Scientist: The target is a toxin from Polymorphobacter, possibly one domain of it, and the binder is a nanobody.

Target sequence: MTRYILSPLARADLDNIWEHTTKRWDDDQAETYLRMIQAAIDAVAANPRLGRLYDKVRAGYRRYRAGSHLIMYRETSDAIDIVRVLHEKMDIGSHLPDLS

Starting binder: QVKLQESGGGLVQPGESLTLSCAVSVRGSRSYILGWYRQAPGKQREMVASIAGDGSTNYLDSVKGRFTVSRDNTKNTVKLQMNSLKPEDTAIYYCNARNPFPILRRDYWGQGTQVTVSS

Predicted complex (target, then binder):
């Protein structure tokens, strides 16, 4: 059974997204956006190959679009590691941590 | 900065009633699950009552029929009506606001208000 783990950086990313969306939008719009991100994370956890390979920049990473954000993740032995949730206009490579 | 502030606790006799109120100043709180938890000395904190953004409620079995949770989104408050109080209800009662999305781990807690039901 495929599960996901949110990295500390991904948790901070999601907290920031929530804070920004609730400042800019009404509560219903912010909730809808976060439900979409939750659904996207659930989708890649259920089918890890949904995201596009990002190997040419960082080996082992995949990316999956959720609205204006990209879910950056990698597969481990029996889980999905959600490493970052980054705005699509960011320099994604510079914000990915080194693999350990 | 205080995000949740409880009021209404106190000392009462068995069978009496209290109303707890919590002022919620958390951004986006209309979608949050609001609730009341309690902790007696030497025990773990337990959920007493919760109310979701759509108004659906859940109760601890031992308080069903005696306690009623309600929320007012225009005043950003959540209340707990506690009727037929028993000594076993003695605890610190905490207001909680929880984001409904598992990917967010932002719970907000009040400082708590003491409810004491004399034996």

Where is the site?

Colleague: It is mostly helical, running from target R11 to I41 and mixing charged and hydrophobic residues, with Y4 and L6 on a strand. The binder approaches with CDR1 and CDR3, numbered sequentially along its chain. All structures and outcomes here are computed, and none is measured.

Scientist: Each design alters the parent sequence, the best binder so far. What about R27->Y in CDR1 with L104->F in CDR3?

Colleague: Predicted binding is reduced. R27 lay against target T22 and K23, and L104 against L14, W18 and L34. With both turned aromatic, no reliable pose emerges, and either could be responsible.

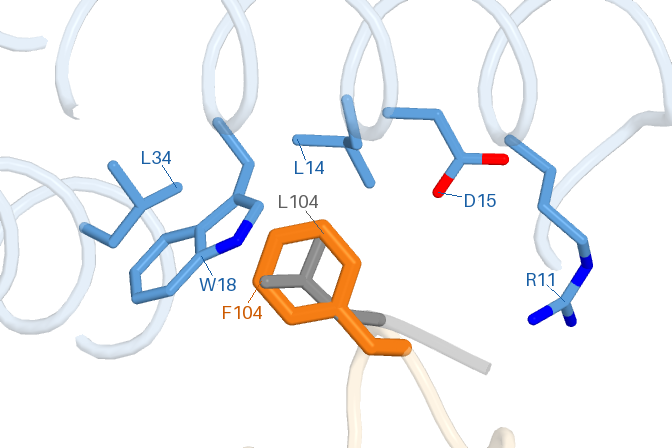
L104->F beside target L14, W18 and L34, with the old side chain gray, the new one orange and target residues blue. Only one of the repeated predictions is pictured each time, with dashes for its possible hydrogen bonds; the description keeps to bonds found in a majority of the models.

Scientist: And R27->S with R30->K, both in CDR1?

Colleague: Predicted binding is essentially unchanged, so the parent sequence stays. S27 hydrogen-bonds to target T22, and K30 rests against D27, which R30 only grazed. These may offset the lost K23 contact.

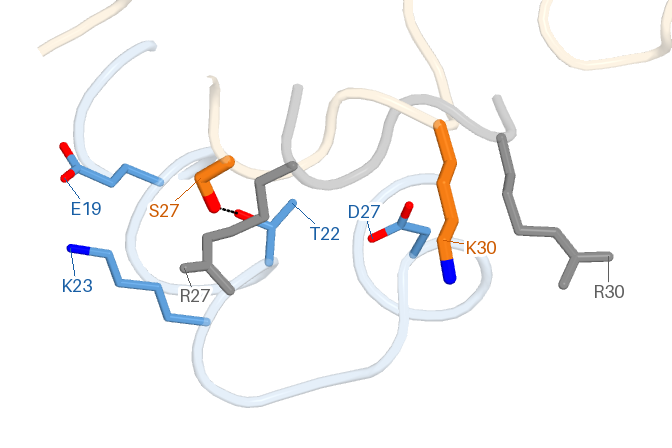
R27->S and R30->K near target T22, K23 and D27.

Scientist: What do P100->S and R106->Q do in CDR3?

Colleague: They improve predicted binding and give a new parent sequence. Neither residue at 100 contacts the target steadily, and Q106 gives up R106's salt bridges to target D15 and E19, only brushing D15. The contacts don't explain the gain.

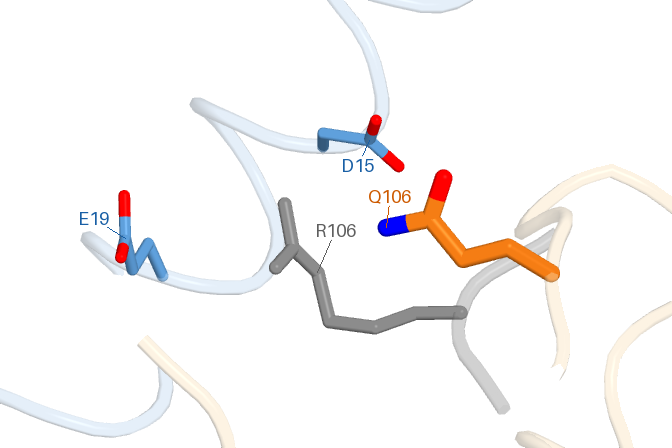
R106->Q near target D15 and E19.

Scientist: How about G28->Y with Y32->R in CDR1?

Colleague: Predicted binding is greatly reduced. Y32 lay against target W18 and hydrogen-bonded to it, whereas R32 hardly reaches it, and Y28 merely skims target D27. Losing the ring against tryptophan is a plausible cause, though not isolated.

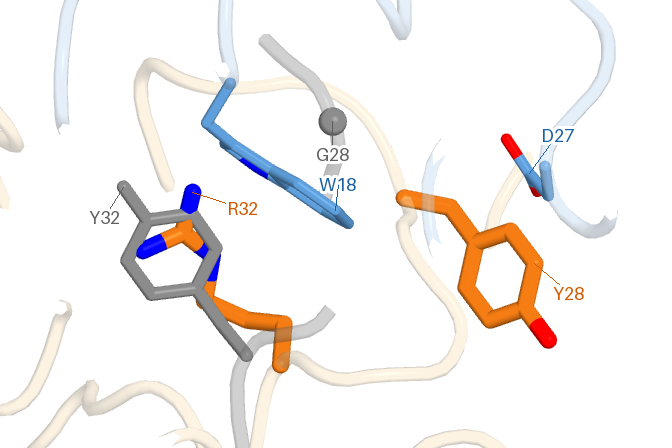
G28->Y and Y32->R near target W18 and D27, with the old binder laid onto the new pose.

Scientist: And Y32->R with L104->M?

Colleague: Again there is a large reduction in predicted binding. Both original residues met target W18, so it may lose support from both loops. The complex has no dependable pose.

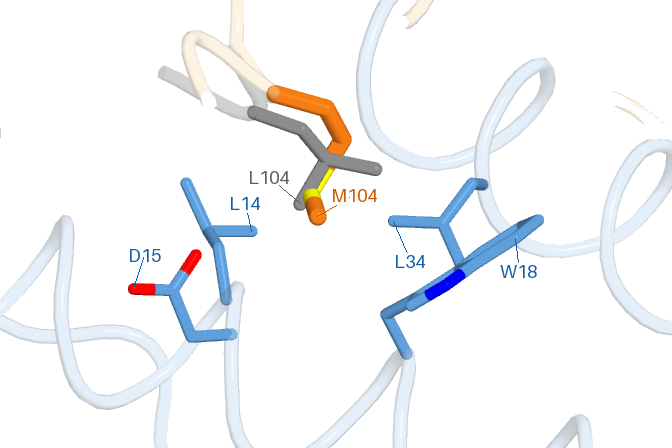
L104->M beside target L14, W18 and L34.

Scientist: What happens with R27->E and, in CDR3, I103->L?

Colleague: Predicted binding is sharply reduced. E27 scarcely meets target K23. L103 keeps most of isoleucine's hydrophobic neighbors but loses target Y4 and the backbone hydrogen bond to Q38. Binder Y32 also loses its hydrogen bond to W18. Either the charge reversal or the altered branching could be the cause.

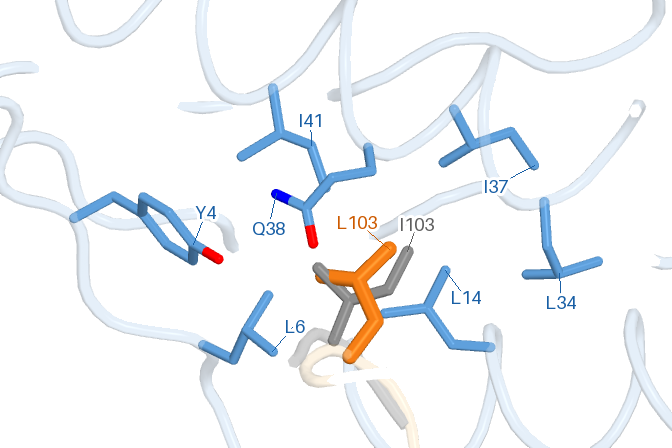
I103->L among target Y4, L6, L14, I37, Q38 and I41.

Scientist: What about S29->F in CDR1 with L104->I?

Colleague: Predicted binding is improved, and both substitutions join the parent sequence. F29 has no persistent contact, where serine grazed target D27. I104 keeps target L14, W18 and L34, while binder F101 gains contact with W18. Isoleucine may fit better, but the credit can't be divided.

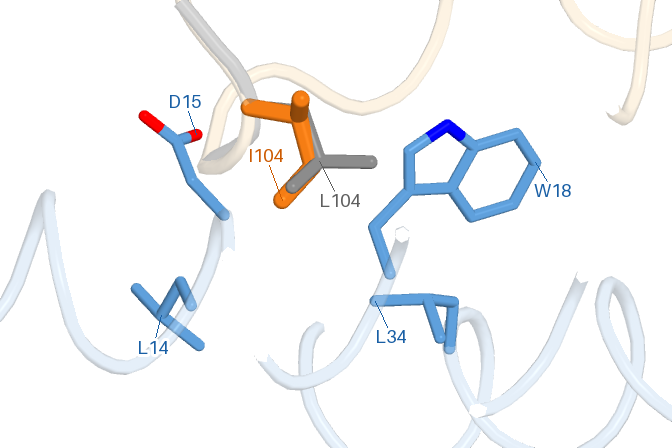
L104->I beside target L14, W18 and L34.

Scientist: And I104->H alone?

Colleague: That greatly reduces predicted binding, leaving the pose uncertain. A polar ring probably suits the hydrophobic patch of target L14, W18 and L34 poorly.

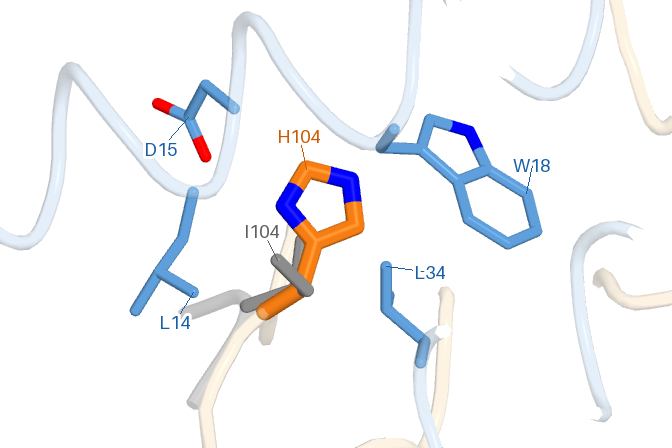
I104->H beside target L14, W18 and L34.

Scientist: What does F101->Y do in CDR3?

Colleague: Predicted binding is much reduced. F101 lay against target W18, E31, L34 and R35. Y101 hydrogen-bonds to R35 and leans on Q38, but the pose shifts, taking binder R27 off target T22 and K23. The added hydroxyl seems hard to accommodate in the original arrangement.

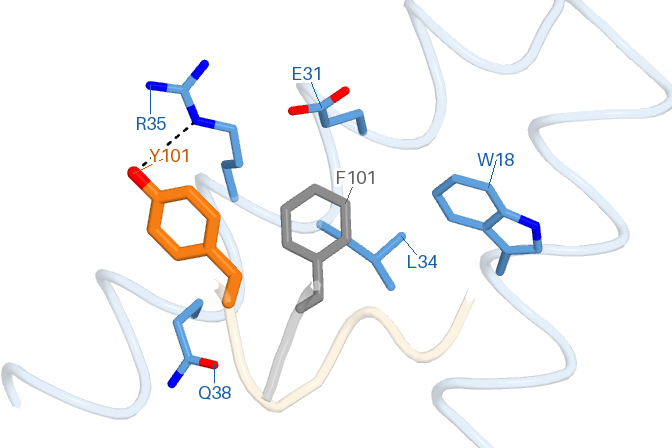
F101->Y among target W18, E31, L34, R35 and Q38.

Scientist: And S31->R in CDR1?

Colleague: It brings a steep reduction in predicted binding. Serine sat against target W18, and with arginine no convincing pose is found. The space is probably too tight for a long, charged side chain.

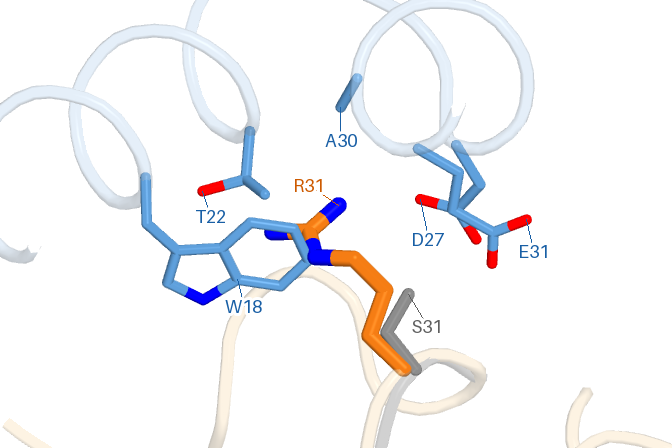
S31->R near target W18 and E31, with the variant laid onto the earlier design's pose.

Scientist: How does F101->V fare?

Colleague: Predicted binding is improved, making this the parent sequence. V101 keeps only target L34 and R35, but binder S100 gains a hydrogen bond to R35, and binder R105 is no longer near the like-charged target R11. A smaller nonpolar residue may let the loop settle better, despite a lost salt bridge from binder R30 to target E31.

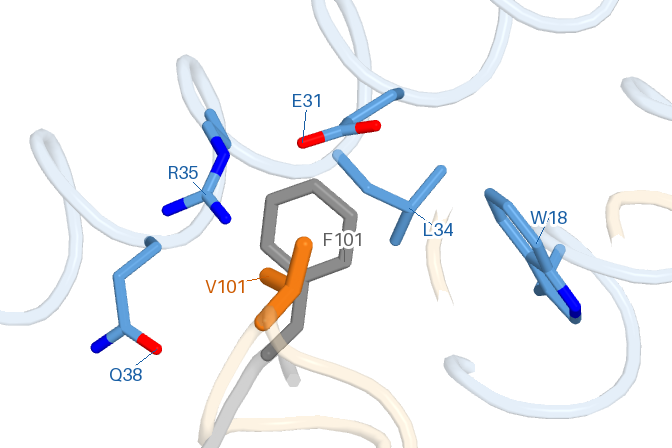
F101->V among target W18, E31, L34 and R35.

Scientist: What about S100->W with I104->G?

Colleague: Predicted binding is heavily reduced, with no trustworthy pose. Tryptophan replaces the serine bonded to target R35, and glycine leaves no side chain to cover L14, W18 and L34. Either could be costly.

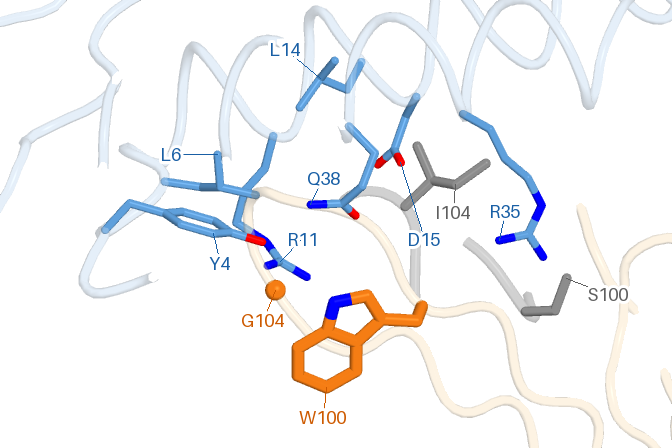
S100->W and I104->G near target L14 and R35, with the variant laid onto the earlier design's pose.

Scientist: And F29->N with Y32->F?

Colleague: The pair strongly reduces predicted binding. Position 29 skims target D27 either way, but F32 has no lasting contact with W18, and binder R27 leaves T22 and K23. Tyrosine's hydroxyl may hold CDR1 in place, though N29 could contribute to the loss.

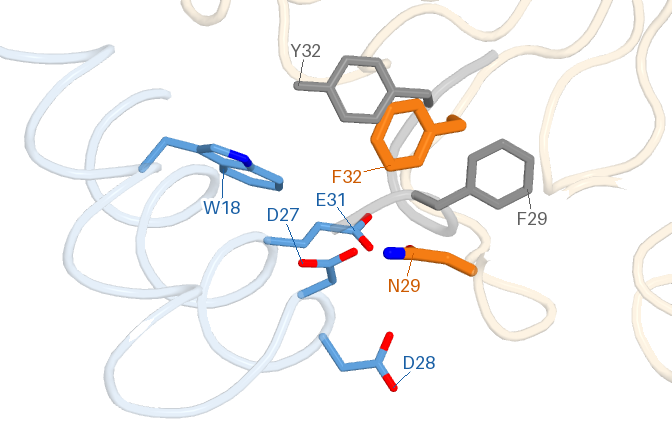
Y32->F and F29->N near target W18, D27, D28 and E31.

Scientist: What does I103->T do alone?

Colleague: Predicted binding is greatly reduced. T103 keeps the backbone hydrogen bond to target Q38 and still meets L6 and L14, but loses Y4, I37 and I41. Threonine is branched like isoleucine, yet apparently too short and polar for this pocket.

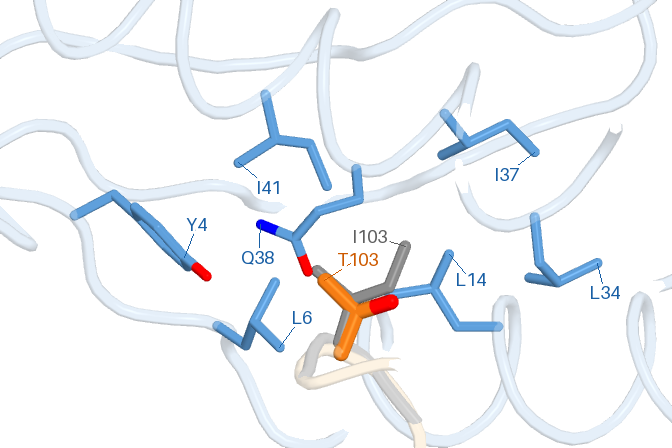
I103->T among target Y4, L6, L14, I37, Q38 and I41.

Scientist: How about Y32->G with I104->F?

Colleague: The reduction in predicted binding is large. G32 loses its hold on target W18. F104 keeps isoleucine's partners and reaches target I37, while binder I103 loses that contact. The ring may crowd its neighbor, but the missing tyrosine could also explain the result.

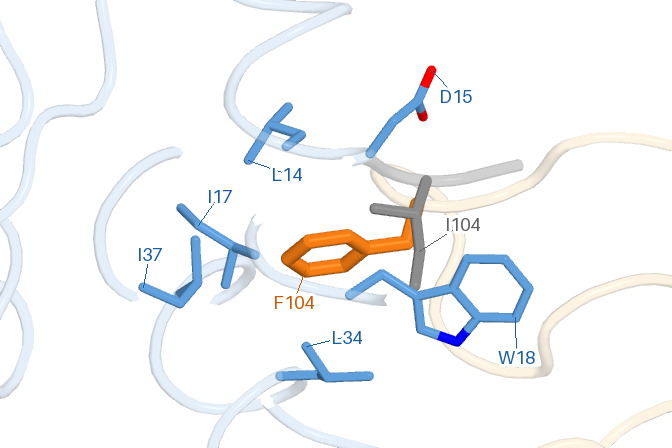
I104->F beside target L14, W18, L34 and I37.

Scientist: And R27->E with I103->H?

Colleague: Predicted binding is far lower, and the binder has no well-defined placement. Histidine brings polarity to the pocket around target L6, I37 and I41, a likely mismatch, although the charge reversal beside T22 and K23 may matter too.

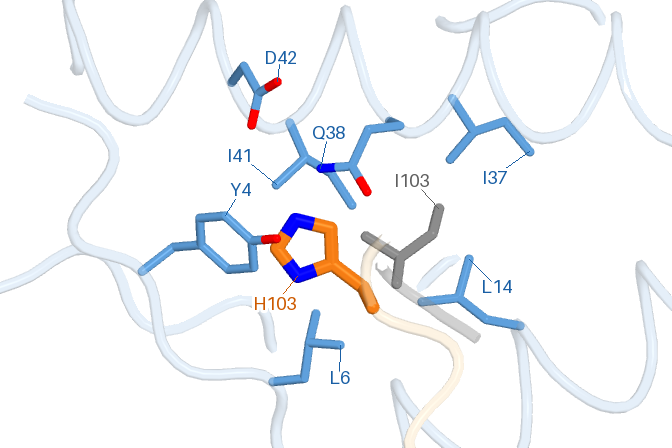
I103->H near target L6, I37 and I41, with the variant laid onto the earlier design's pose.

Scientist: What about Y32->F with V101->T?

Colleague: These severely reduce predicted binding, and the pose is unresolved. One removes the hydroxyl that likely bonds to target W18, and the other adds a hydroxyl beside hydrophobic L34. Their effects can't be separated.

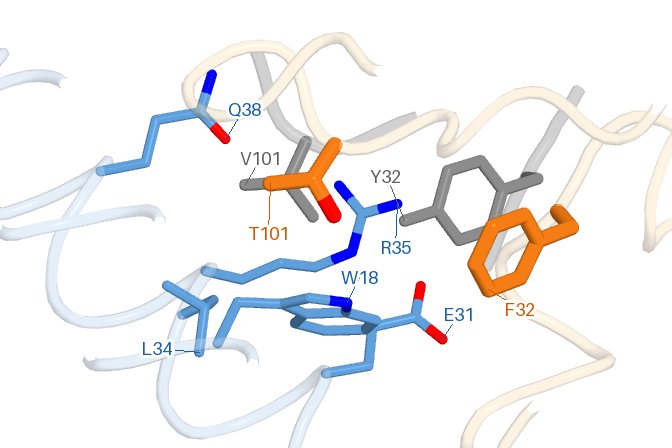
V101->T and Y32->F near target W18, L34 and R35.

Scientist: And G28->R with S100->P?

Colleague: Predicted binding is much reduced. R28 rests against target T22 and D27, which glycine only brushed, but binder R27 loses T22. Restoring proline removes the hydrogen bond to target R35, and binder R105 comes close to target R11 again. Both loops may be disturbed.

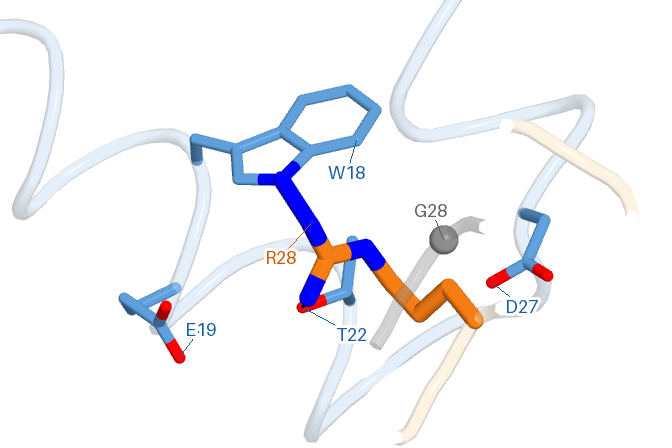
G28->R near target W18, T22 and D27.

Scientist: Which design is best overall?

Colleague: The one carrying S29->F, P100->S, F101->V, L104->I and R106->Q. Its predicted binding is greatly improved over the start, and its interface is modelled with confidence.

Final binder: QVKLQESGGGLVQPGESLTLSCAVSVRGFRSYILGWYRQAPGKQREMVASIAGDGSTNYLDSVKGRFTVSRDNTKNTVKLQMNSLKPEDTAIYYCNARNSVPIIRQDYWGQGTQVTVSS

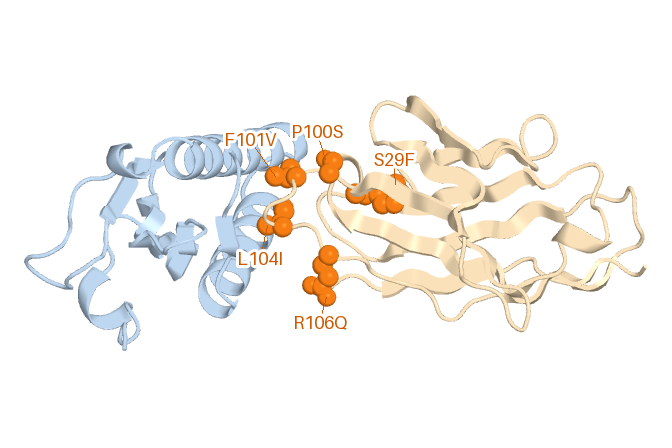
The final complex, with the target pale blue, the binder pale orange and side chains that differ from the start as orange spheres.

Scientist: So what does this target want from a binder?

Colleague: The predictions favor an aliphatic CDR3 core. Binder I103 fills the pocket of target Y4, L6, L14, I37 and I41, its backbone bonding to Q38, against which binder P102 rests. Binder I104 covers target L14, W18 and L34, and a compact V101 meets L34 and R35.

Around that core, they favor binder S100 hydrogen-bonding to target R35, a small S31 against W18 and E31, and Y32 against W18, although every substitution of that tyrosine came paired with another. Binder R27 lies along target T22 and K23, and R30 forms a salt bridge with D28, but serine and lysine together are tolerated there. The starting salt bridges from binder R106 appear dispensable.

The things to avoid are polar side chains at binder 103 and 104, tyrosine at 101, arginine at 31 and, less certainly, bulk at 28 or any replacement of Y32.